# Nanobody variants against a peptidase S26 domain-containing protein

Target, a peptidase S26 domain-containing protein from Actinomycetota (possibly one domain of it): MGRSAMGRRYATVLVEGRSMLPTYSPGDWLMARWGSYRLSTSTNWSAWILRSSTVKVGDVVVIERPEQPGVKYVKRISEIKGDSNQIFVLSDNPEGTDSRQWGWLPAISIVAKITGRVKRAR

Starting binder, a 124-residue nanobody: EVQLVESGGGVVQPGRSLRLSCAASGFTVSSYALHWVRQAPGKGLEWIGNINALGKTNYNPSLKSLVTISRDDSTNTLYLQMNSLRAEDTAIYYCARDSPPGVGSSNLYVMDYWGKGTLVTVSS

Here is the predicted structure of the unmutated complex.
């Protein structure tokens, strides 16, 4: 959670690519909670206290890889390595580019959690 | 504080042109990608297009022939030129800032700050 004056906790996301098909299509509008996220370890009492600022397997997140500053992706967390603070992310579209090409990503790559859809224009 | 203020809306006749302005403060327009988005009555959001920090524009293909986005760095202002207006162009028009500062490409746009919008009514 950054300073309240600089950012909203929420941002509106327009999906541009096809990597999350069929879940999300190009032109879909999503709501995202901007901020830093901790990985859920499920065995840690503090994870219960910080649920709104944690992610778990199955969550959809916005990723910015350290190797590609400024480039953002929507991906689904497939696996978590809690002891090394890493995630393995997949596209919902089997043809999408994701951790199958990039490998494991540091948790700092997570810049937002997708929280829902926004109504699309017709 | 980051602010975006749209202006230039109003009632216009079909077939006419209209230019909307978005005055930005609290950031430099040439450091971000900036978007125009509209919402027709009873409809969801429709992306119109953007201009990135380098000045490259991208448009919704269904609107590309009807709109032009430009930016005046000296006045920190974003513009939307709309031509050959039709009744279906009636909408609230918003400008929005992409976050964070945009270099490179992505499979999504993330819009953290929005103006309050300006209403365009196309009516004969």
């Amino acid at each position: 959670m950054g300073r309240s004056a600089m950012g909203r906790r929420y941002a509106t996301v327009l999906v541009e690519g096809r990597s999350m098909l069929p879940t999300y299509s190009p032109g879909d509008w999503l709501m995202a909670r901007w901020g830093s996220y901790r990985l859920s370890t499920s065995t840690n009492w503090s994870a219960w206290i910080l649920r709104s600022s944690t992610v778990k397997v199955g969550d959809v997140v916005v990723i910015e890889r350290p190797e590609q500053p400024g480039v953002k992706y929507v991906k689904r967390i497939s696996e978590i390595k809690g002891d090394s603070n890493q995630i393995f992310v997949l596209s919902d579209n089997p043809e999408g580019t994701d951790s199958r090409q990039w490998g494991w990503l540091p948790a700092i790559s997570i810049v937002a959690k997708i929280t829902g859809r926004v109504k699309r224009a017709r | 504080e980051v602010q975006l203020v749209e202006s230039g809306g109003g009632v216009v006749q079909p077939g006419r042109s209209l230019r909307l302005s978005c005055a930005a403060s609290g950031f430099t327009v040439s450091s971000y990608a900036l978007h125009w988005v509209r919402q027709a009555p009873g409809k969801g959001l429709e992306w119109i297009g953007n201009i990135n920090a380098l000045g490259k524009t991208n448009y919704n293909p269904s609107l590309k022939s009807l709109v032009t986005i430009s930016r005046d760095d000296s006045t920190n202002t974003l513009y939307l030129q709309m031509n050959s207006l039709r009744a279906e162009d009636t909408a609230i028009y918003y400008c929005a800032r992409d976050s964070p500062p945009g270099v490179g490409s992505s499979n999504l746009y993330v819009m953290d700050y929005w103006g309050k919008g300006t209403l365009v009514t196309v009516s004969s």

Every structure and binding effect described here is a computational prediction, not a measurement. Residues are numbered sequentially along each chain, not by an antibody scheme.

## The site

The binder's third complementarity-determining loop, CDR3, runs alongside a target strand and the loop that follows it. Binder M111, Y109 and N107 form backbone hydrogen bonds with target T12, L14 and E16/G17, respectively. Between them, binder L108 rests against target V13 and K72 to V74, while binder V110 meets target W34. Framework residues V37, L45, W47 and W114 gather around target W29.

Each candidate is built on the working design, the best so far, and compared with it.

## Candidate 1: S106G, N107L, Y113V

All three changes fall in CDR3. Binder S106 grazes target V71 and K72, and binder Y113 has no lasting contact. N107, besides its backbone pairing, hydrogen-bonds to target S19 and leans on Y73.

Computed binding goes down, and the starting sequence remains the working design. The variant cannot be placed reliably on the target. Losing the polar side chain at 107 is a plausible cause, though the changes cannot be separated.

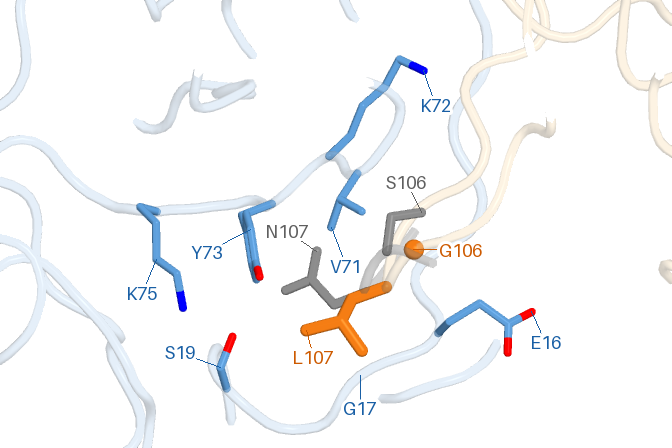
Binder N107L and S106G near target E16, G17, S19 and V71 to Y73, with old side chains gray, new ones orange and target residues blue. Throughout, dashed lines are the polar contacts of just the one model drawn; the discussion ignores those that don't recur across predictions.

## Candidate 2: S99L, N107L, Y109V

N107L again replaces the amide beside target S19. Elsewhere in CDR3, S99 lightly touches target K72, and Y109 lies against target L14 and E16 while pairing with the backbone of L14.

The result is a large drop in computed binding, so nothing is kept. There is no trustworthy pose to inspect. Leucine cannot form side-chain hydrogen bonds and valine covers less surface than tyrosine, and either could contribute.

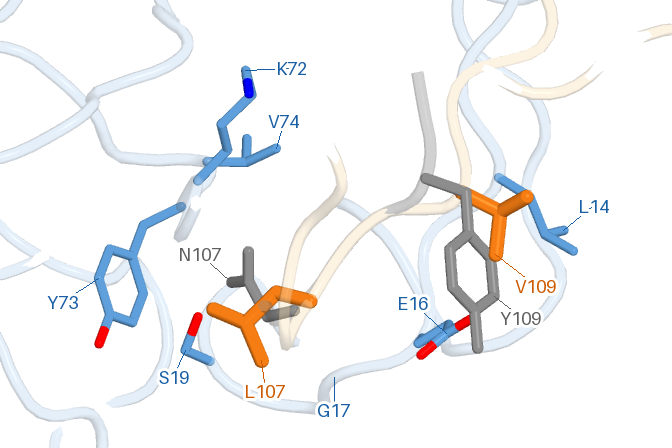
Binder N107L and Y109V with target L14, E16, G17, S19 and K72 to V74.

## Candidate 3: L108V

L108, in the CDR3 stretch that follows the target strand, contacts target V13, K72, Y73 and V74. Valine is also hydrophobic, but shorter and branched nearer the backbone.

Computed binding goes up, and L108V enters the working design. V108 keeps those neighbors and adds target V15. Binder S106 gains a hydrogen bond to the backbone of target K72, and binder V110 now touches that lysine, although framework G44 loses its backbone bond to target R120. Valine probably fits the space better and favors an extended backbone, letting adjacent residues settle closer.

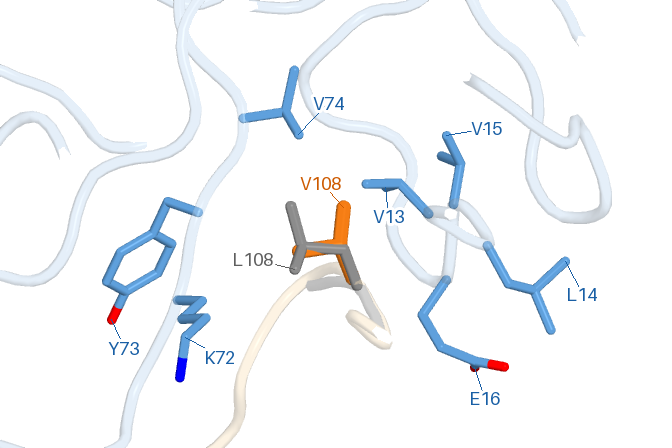
Binder L108V among target V13 to E16 and K72 to V74.

## Candidate 4: N107D

In the working design, binder N107 pairs with the backbones of target E16, G17 and K72, hydrogen-bonds to S19 and the V74 backbone, and rests on Y73. Aspartate has nearly the same shape but carries a negative charge.

This time computed binding rises sharply, and the change is carried forward. D107 preserves the whole network and adds a salt bridge to target K75, while binder V108 loses touch with target Y73. The gain likely comes from pairing charges without disturbing the existing hydrogen bonds.

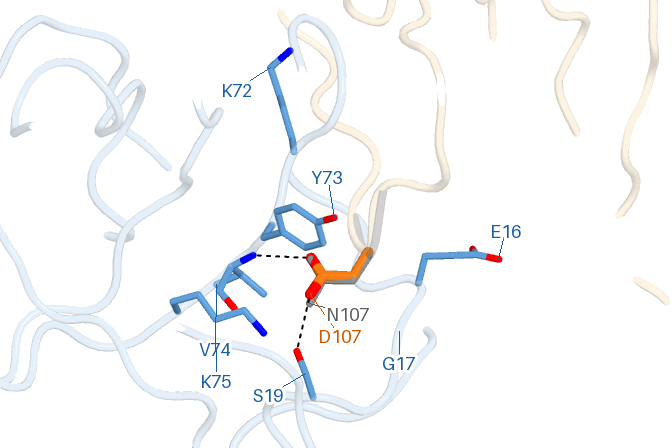
Binder N107D with target E16, G17, S19 and K72 to K75.

## Candidate 5: D107N, V108K, Y109W

Three consecutive CDR3 residues change. D107 holds the salt bridge to target K75, V108 sits against target V13, K72 and V74, and Y109 covers target L14 and E16.

Computed binding falls steeply, and the working design stands. No dependable pose emerges. Candidate 4 suggests that removing the acid is costly by itself. A lysine among target valines and a bulkier ring at 109 may add to the penalty.

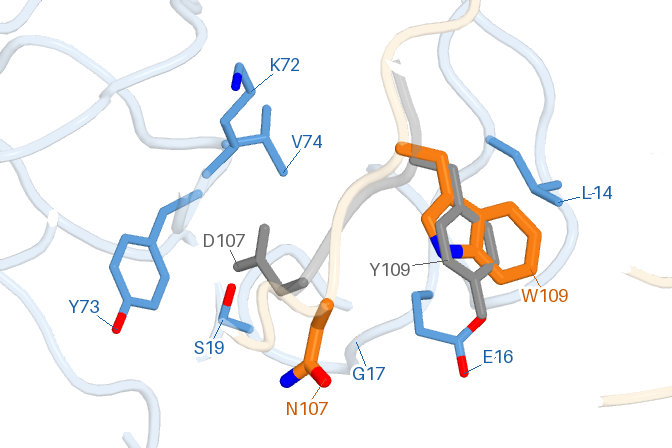
Binder D107N and Y109W, laid onto the earlier design's pose, near target L14, E16, S19 and K72 to V74.

## Candidate 6: V108L

Leucine returns to position 108, now beside D107. The valine it replaces contacts target V13, K72 and V74.

A large decrease in computed binding follows, so valine stays. L108 retains target K72 and V74 but trades V13 for V62, and framework W114 loses a hydrogen bond to target T12. The longer side chain may shift how the binder sits along the strand. Valine is thus preferred over leucine with either asparagine or aspartate at 107.

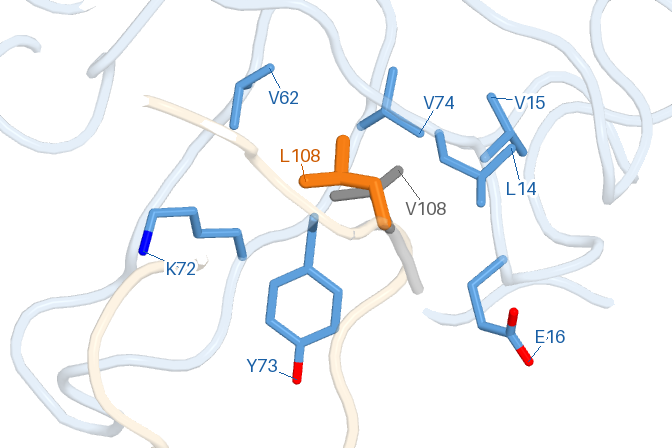
Binder V108L with target L14 to E16, V62 and K72 to V74.

## Candidate 7: S31K

S31 lies in the binder's CDR1 and makes no persistent contact with the target. Lysine adds length and a positive charge.

Computed binding is essentially unchanged, and S31 is retained. K31 also finds no steady partner, presumably because this position lies away from the interface.

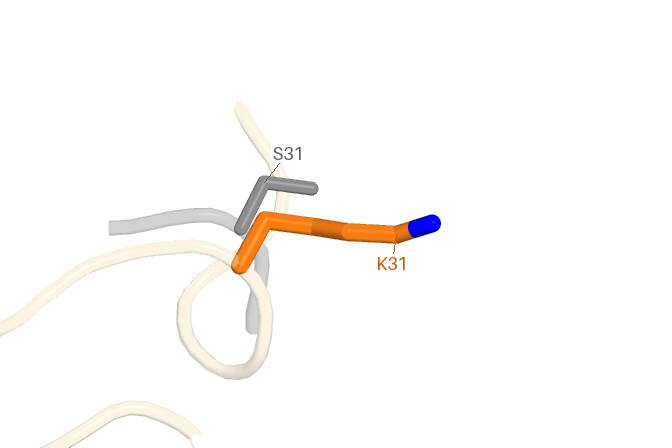
Binder S31K, with no target residue near enough to draw.

## Candidate 8: Y109L

Binder Y109 pairs with the backbone of target L14 and lies across L14 and E16. Leucine replaces its aromatic ring with a smaller aliphatic group.

The change lowers computed binding and is set aside. L109 has the same backbone pairing and the same neighbors, so the contacts do not explain the loss. A broad, flat ring may simply cover this part of the strand better.

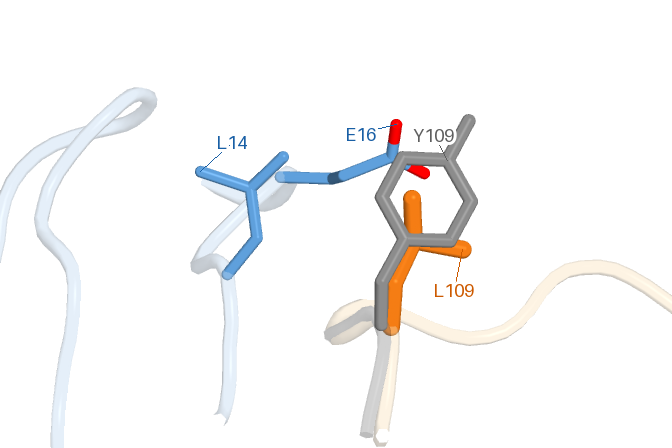
Binder Y109L beside target L14 and E16.

## Candidate 9: G104M

G104, in the middle of CDR3, only brushes target V71. Methionine puts a long side chain where there was none.

Computed binding goes down by a wide margin, and glycine stays. M104 makes no steady target contact. Losing so faint a touch hardly accounts for the result, and the loop may need a backbone conformation that glycine adopts more easily.

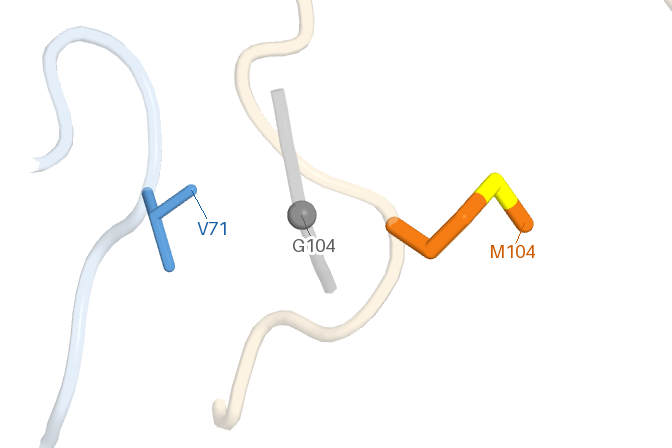
Binder G104M near target V71.

## Candidate 10: S99Y, D107Y, V110F

Aromatic rings replace three CDR3 side chains. S99 hydrogen-bonds to target K72, D107 engages target S19, V74 and K75, and V110 nestles against target V13, W34 and K72.

Together the changes bring computed binding far down, and none is adopted. Y99 has a backbone hydrogen bond with target K72. Y107 keeps the backbone pairing and touches target V71 and Y73, but loses the salt bridge and the bonds to S19 and V74. F110 reaches further, adding target A11, V62, V111 and A112. Meanwhile, binder S106 no longer lies against target K72, nor binder M111 against target L14. The wider hydrophobic contact apparently cannot offset these losses, though no single change is isolated.

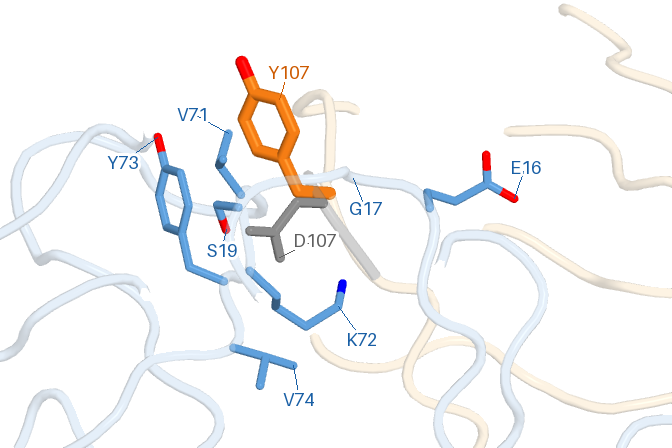
Binder D107Y with target E16, G17, S19 and V71 to V74.

## Candidate 11: D107F, Y109L, M111S

All three binder positions pair with the target backbone. In addition, D107 bridges to target K75, Y109 covers target L14 and E16, and M111 contacts target L14 and W29.

Computed binding drops heavily, leaving the working design as it is. The pose is too uncertain to assign contacts. Y109L is already unfavorable alone, and removing both the acid and the hydrophobic methionine probably deepens the loss.

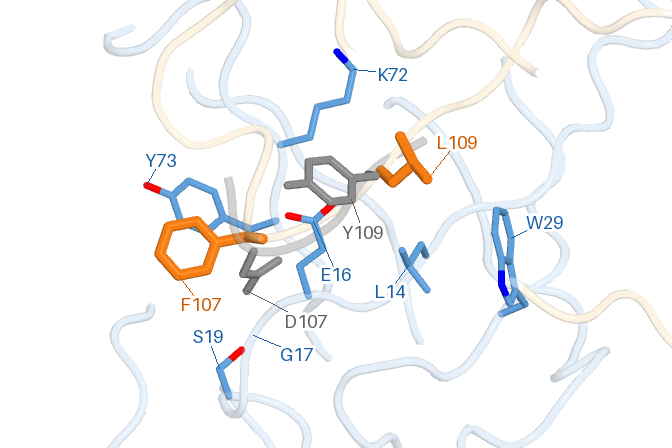
Binder D107F and Y109L with target L14, E16, G17, S19, W29, K72 and Y73.

## Candidate 12: S106F

Binder S106 sits against target K72 and hydrogen-bonds to its backbone. Phenylalanine exchanges the small hydroxyl for a large nonpolar ring.

There is a decline in computed binding, so serine is kept. F106 lies on target V71 and Y73 without that hydrogen bond. Binder D98 gains a salt bridge to target K72, binder S99 meets target W34 and switches to a backbone bond with K72, and framework W114 loses its bond to target T12. The lost hydrogen bonds seem to outweigh the new contacts.

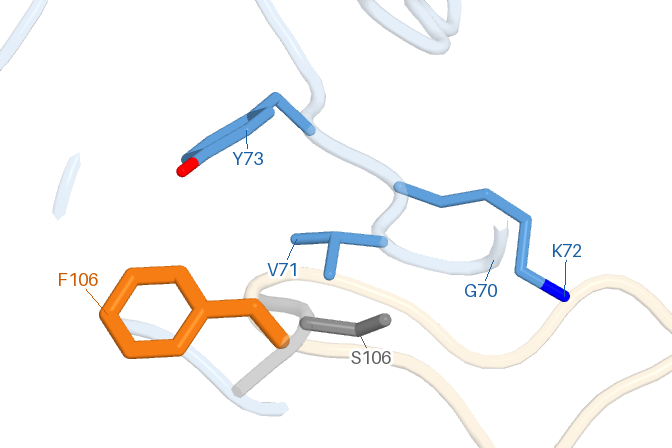
Binder S106F beside target G70 to Y73.

## Candidate 13: D107E

Binder D107 links the target's E16 to S19 loop with its K72 to K75 segment. Glutamate keeps the charge and extends the side chain by one carbon.

Computed binding holds about level, and D107 remains. E107 reproduces the same contacts, including the salt bridge to target K75. Charge appears to matter more here than exact length.

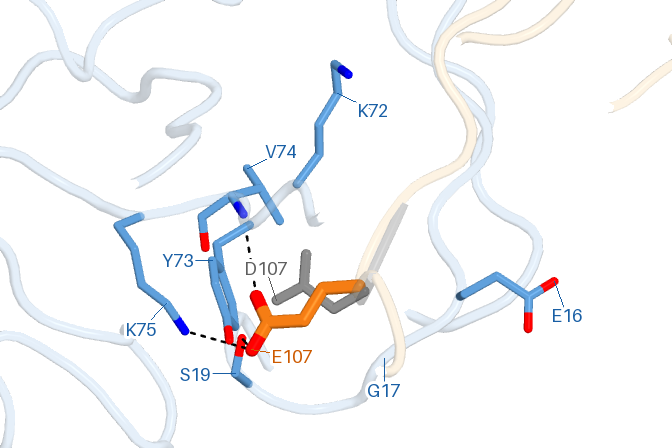
Binder D107E with target E16, G17, S19 and K72 to K75.

## Candidate 14: G104T

Threonine, compact and branched, replaces the CDR3 glycine that skims target V71.

With this change computed binding goes down, and G104 is retained. T104 has no stable target contact. Binder S99 meets target W34 and shifts to a backbone bond with K72, binder P100 settles against that same lysine, and framework W114 loses its bond to target T12. As with methionine, a side chain here may reshape the loop unfavorably.

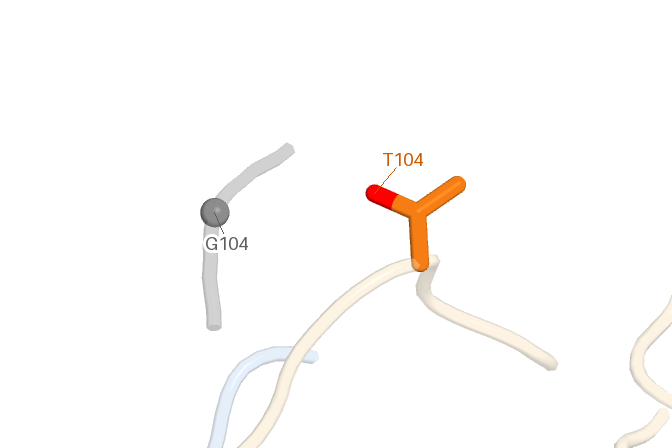
Binder G104T, with the old binder laid onto the new pose and no target residue close enough to draw.

## Candidate 15: S105Q

S105 in CDR3 makes only glancing contact with target V71 and Y73. Glutamine is longer and still polar.

No appreciable shift in computed binding results, and the change is not carried forward. Q105 touches the same residues just as lightly, suggesting that its extra reach finds nothing useful.

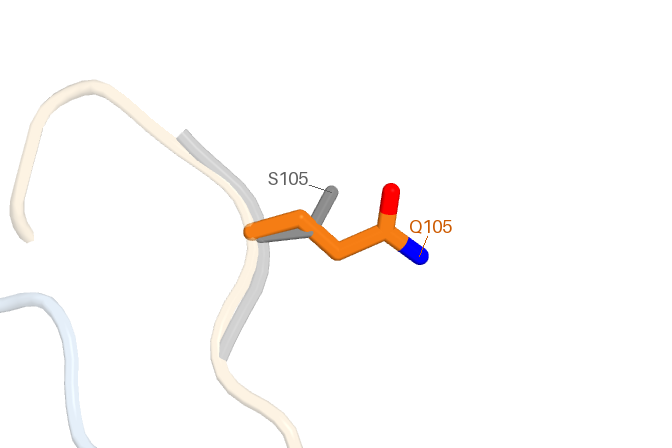
Binder S105Q, with no target residue within drawing range.

## Candidate 16: P100G, P101Q, S105G

These changes remove two prolines from CDR3 and introduce two glycines. P100 and P101 each graze target G70, while S105 brushes target V71 and Y73.

Computed binding goes up, and all three changes join the working design. G100 lightly touches target K72, Q101 has no steady contact, and G105 keeps the faint contacts of serine. Binder S99 now rests against target W34 while keeping its hydrogen bond to K72. A less constrained loop may seat more easily, but the contacts explain little and no single change can take the credit.

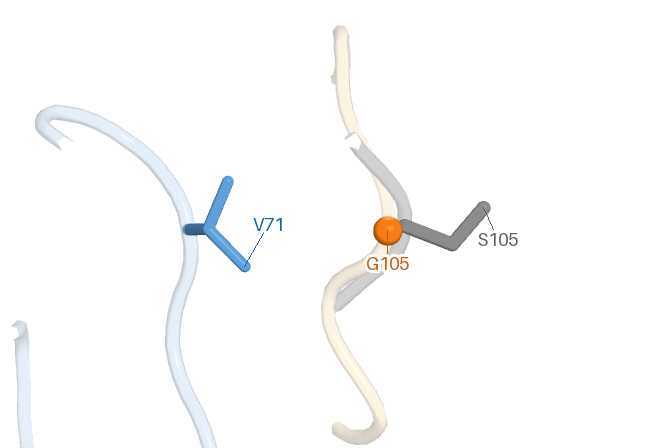
Binder S105G near target V71.

## The best design

The best sequence overall is: EVQLVESGGGVVQPGRSLRLSCAASGFTVSSYALHWVRQAPGKGLEWIGNINALGKTNYNPSLKSLVTISRDDSTNTLYLQMNSLRAEDTAIYYCARDSGQGVGGSDVYVMDYWGKGTLVTVSS

It carries P100G, P101Q, S105G, N107D and L108V. Its computed binding is far above that of the start, and its interface is predicted with confidence.

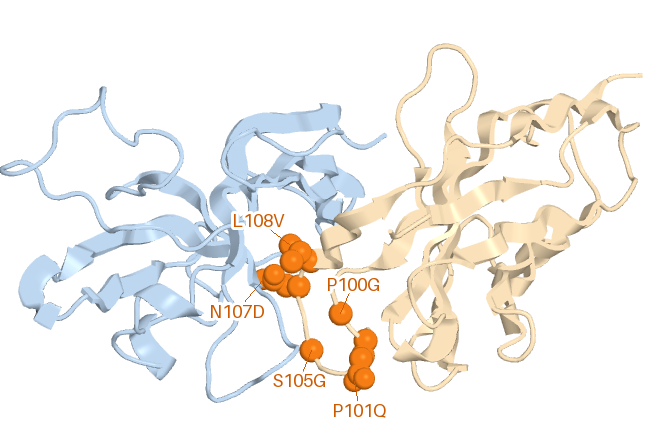
The whole final complex, with the target pale blue, the binder pale orange and side chains that differ from the start as orange spheres.

## What this target wants from a binder

The predictions favor a CDR3 whose residues 107 to 111 pair with the target backbone from T12 to G17. The clearest preferences are an acid at 107, either aspartate or glutamate, facing target S19 and K75, and valine over leucine at 108, against target V13 and V74. Tyrosine does better than leucine at 109, and serine better than phenylalanine at 106.

Binder V110 and M111 supply hydrophobic contact with target W34, L14 and W29, and framework V37, L45, W47 and W114 surround target W29. None of these is changed alone, so their value is inferred from the modelled structure.

Earlier in the loop, the predictions favor glycine at 104 and the combination of G100, Q101 and G105, while S31K and S105Q make little difference. They argue against neutralizing 107, lengthening 108, adding a side chain at 104, or trading the polar contacts of 106 and 107 for hydrophobic bulk.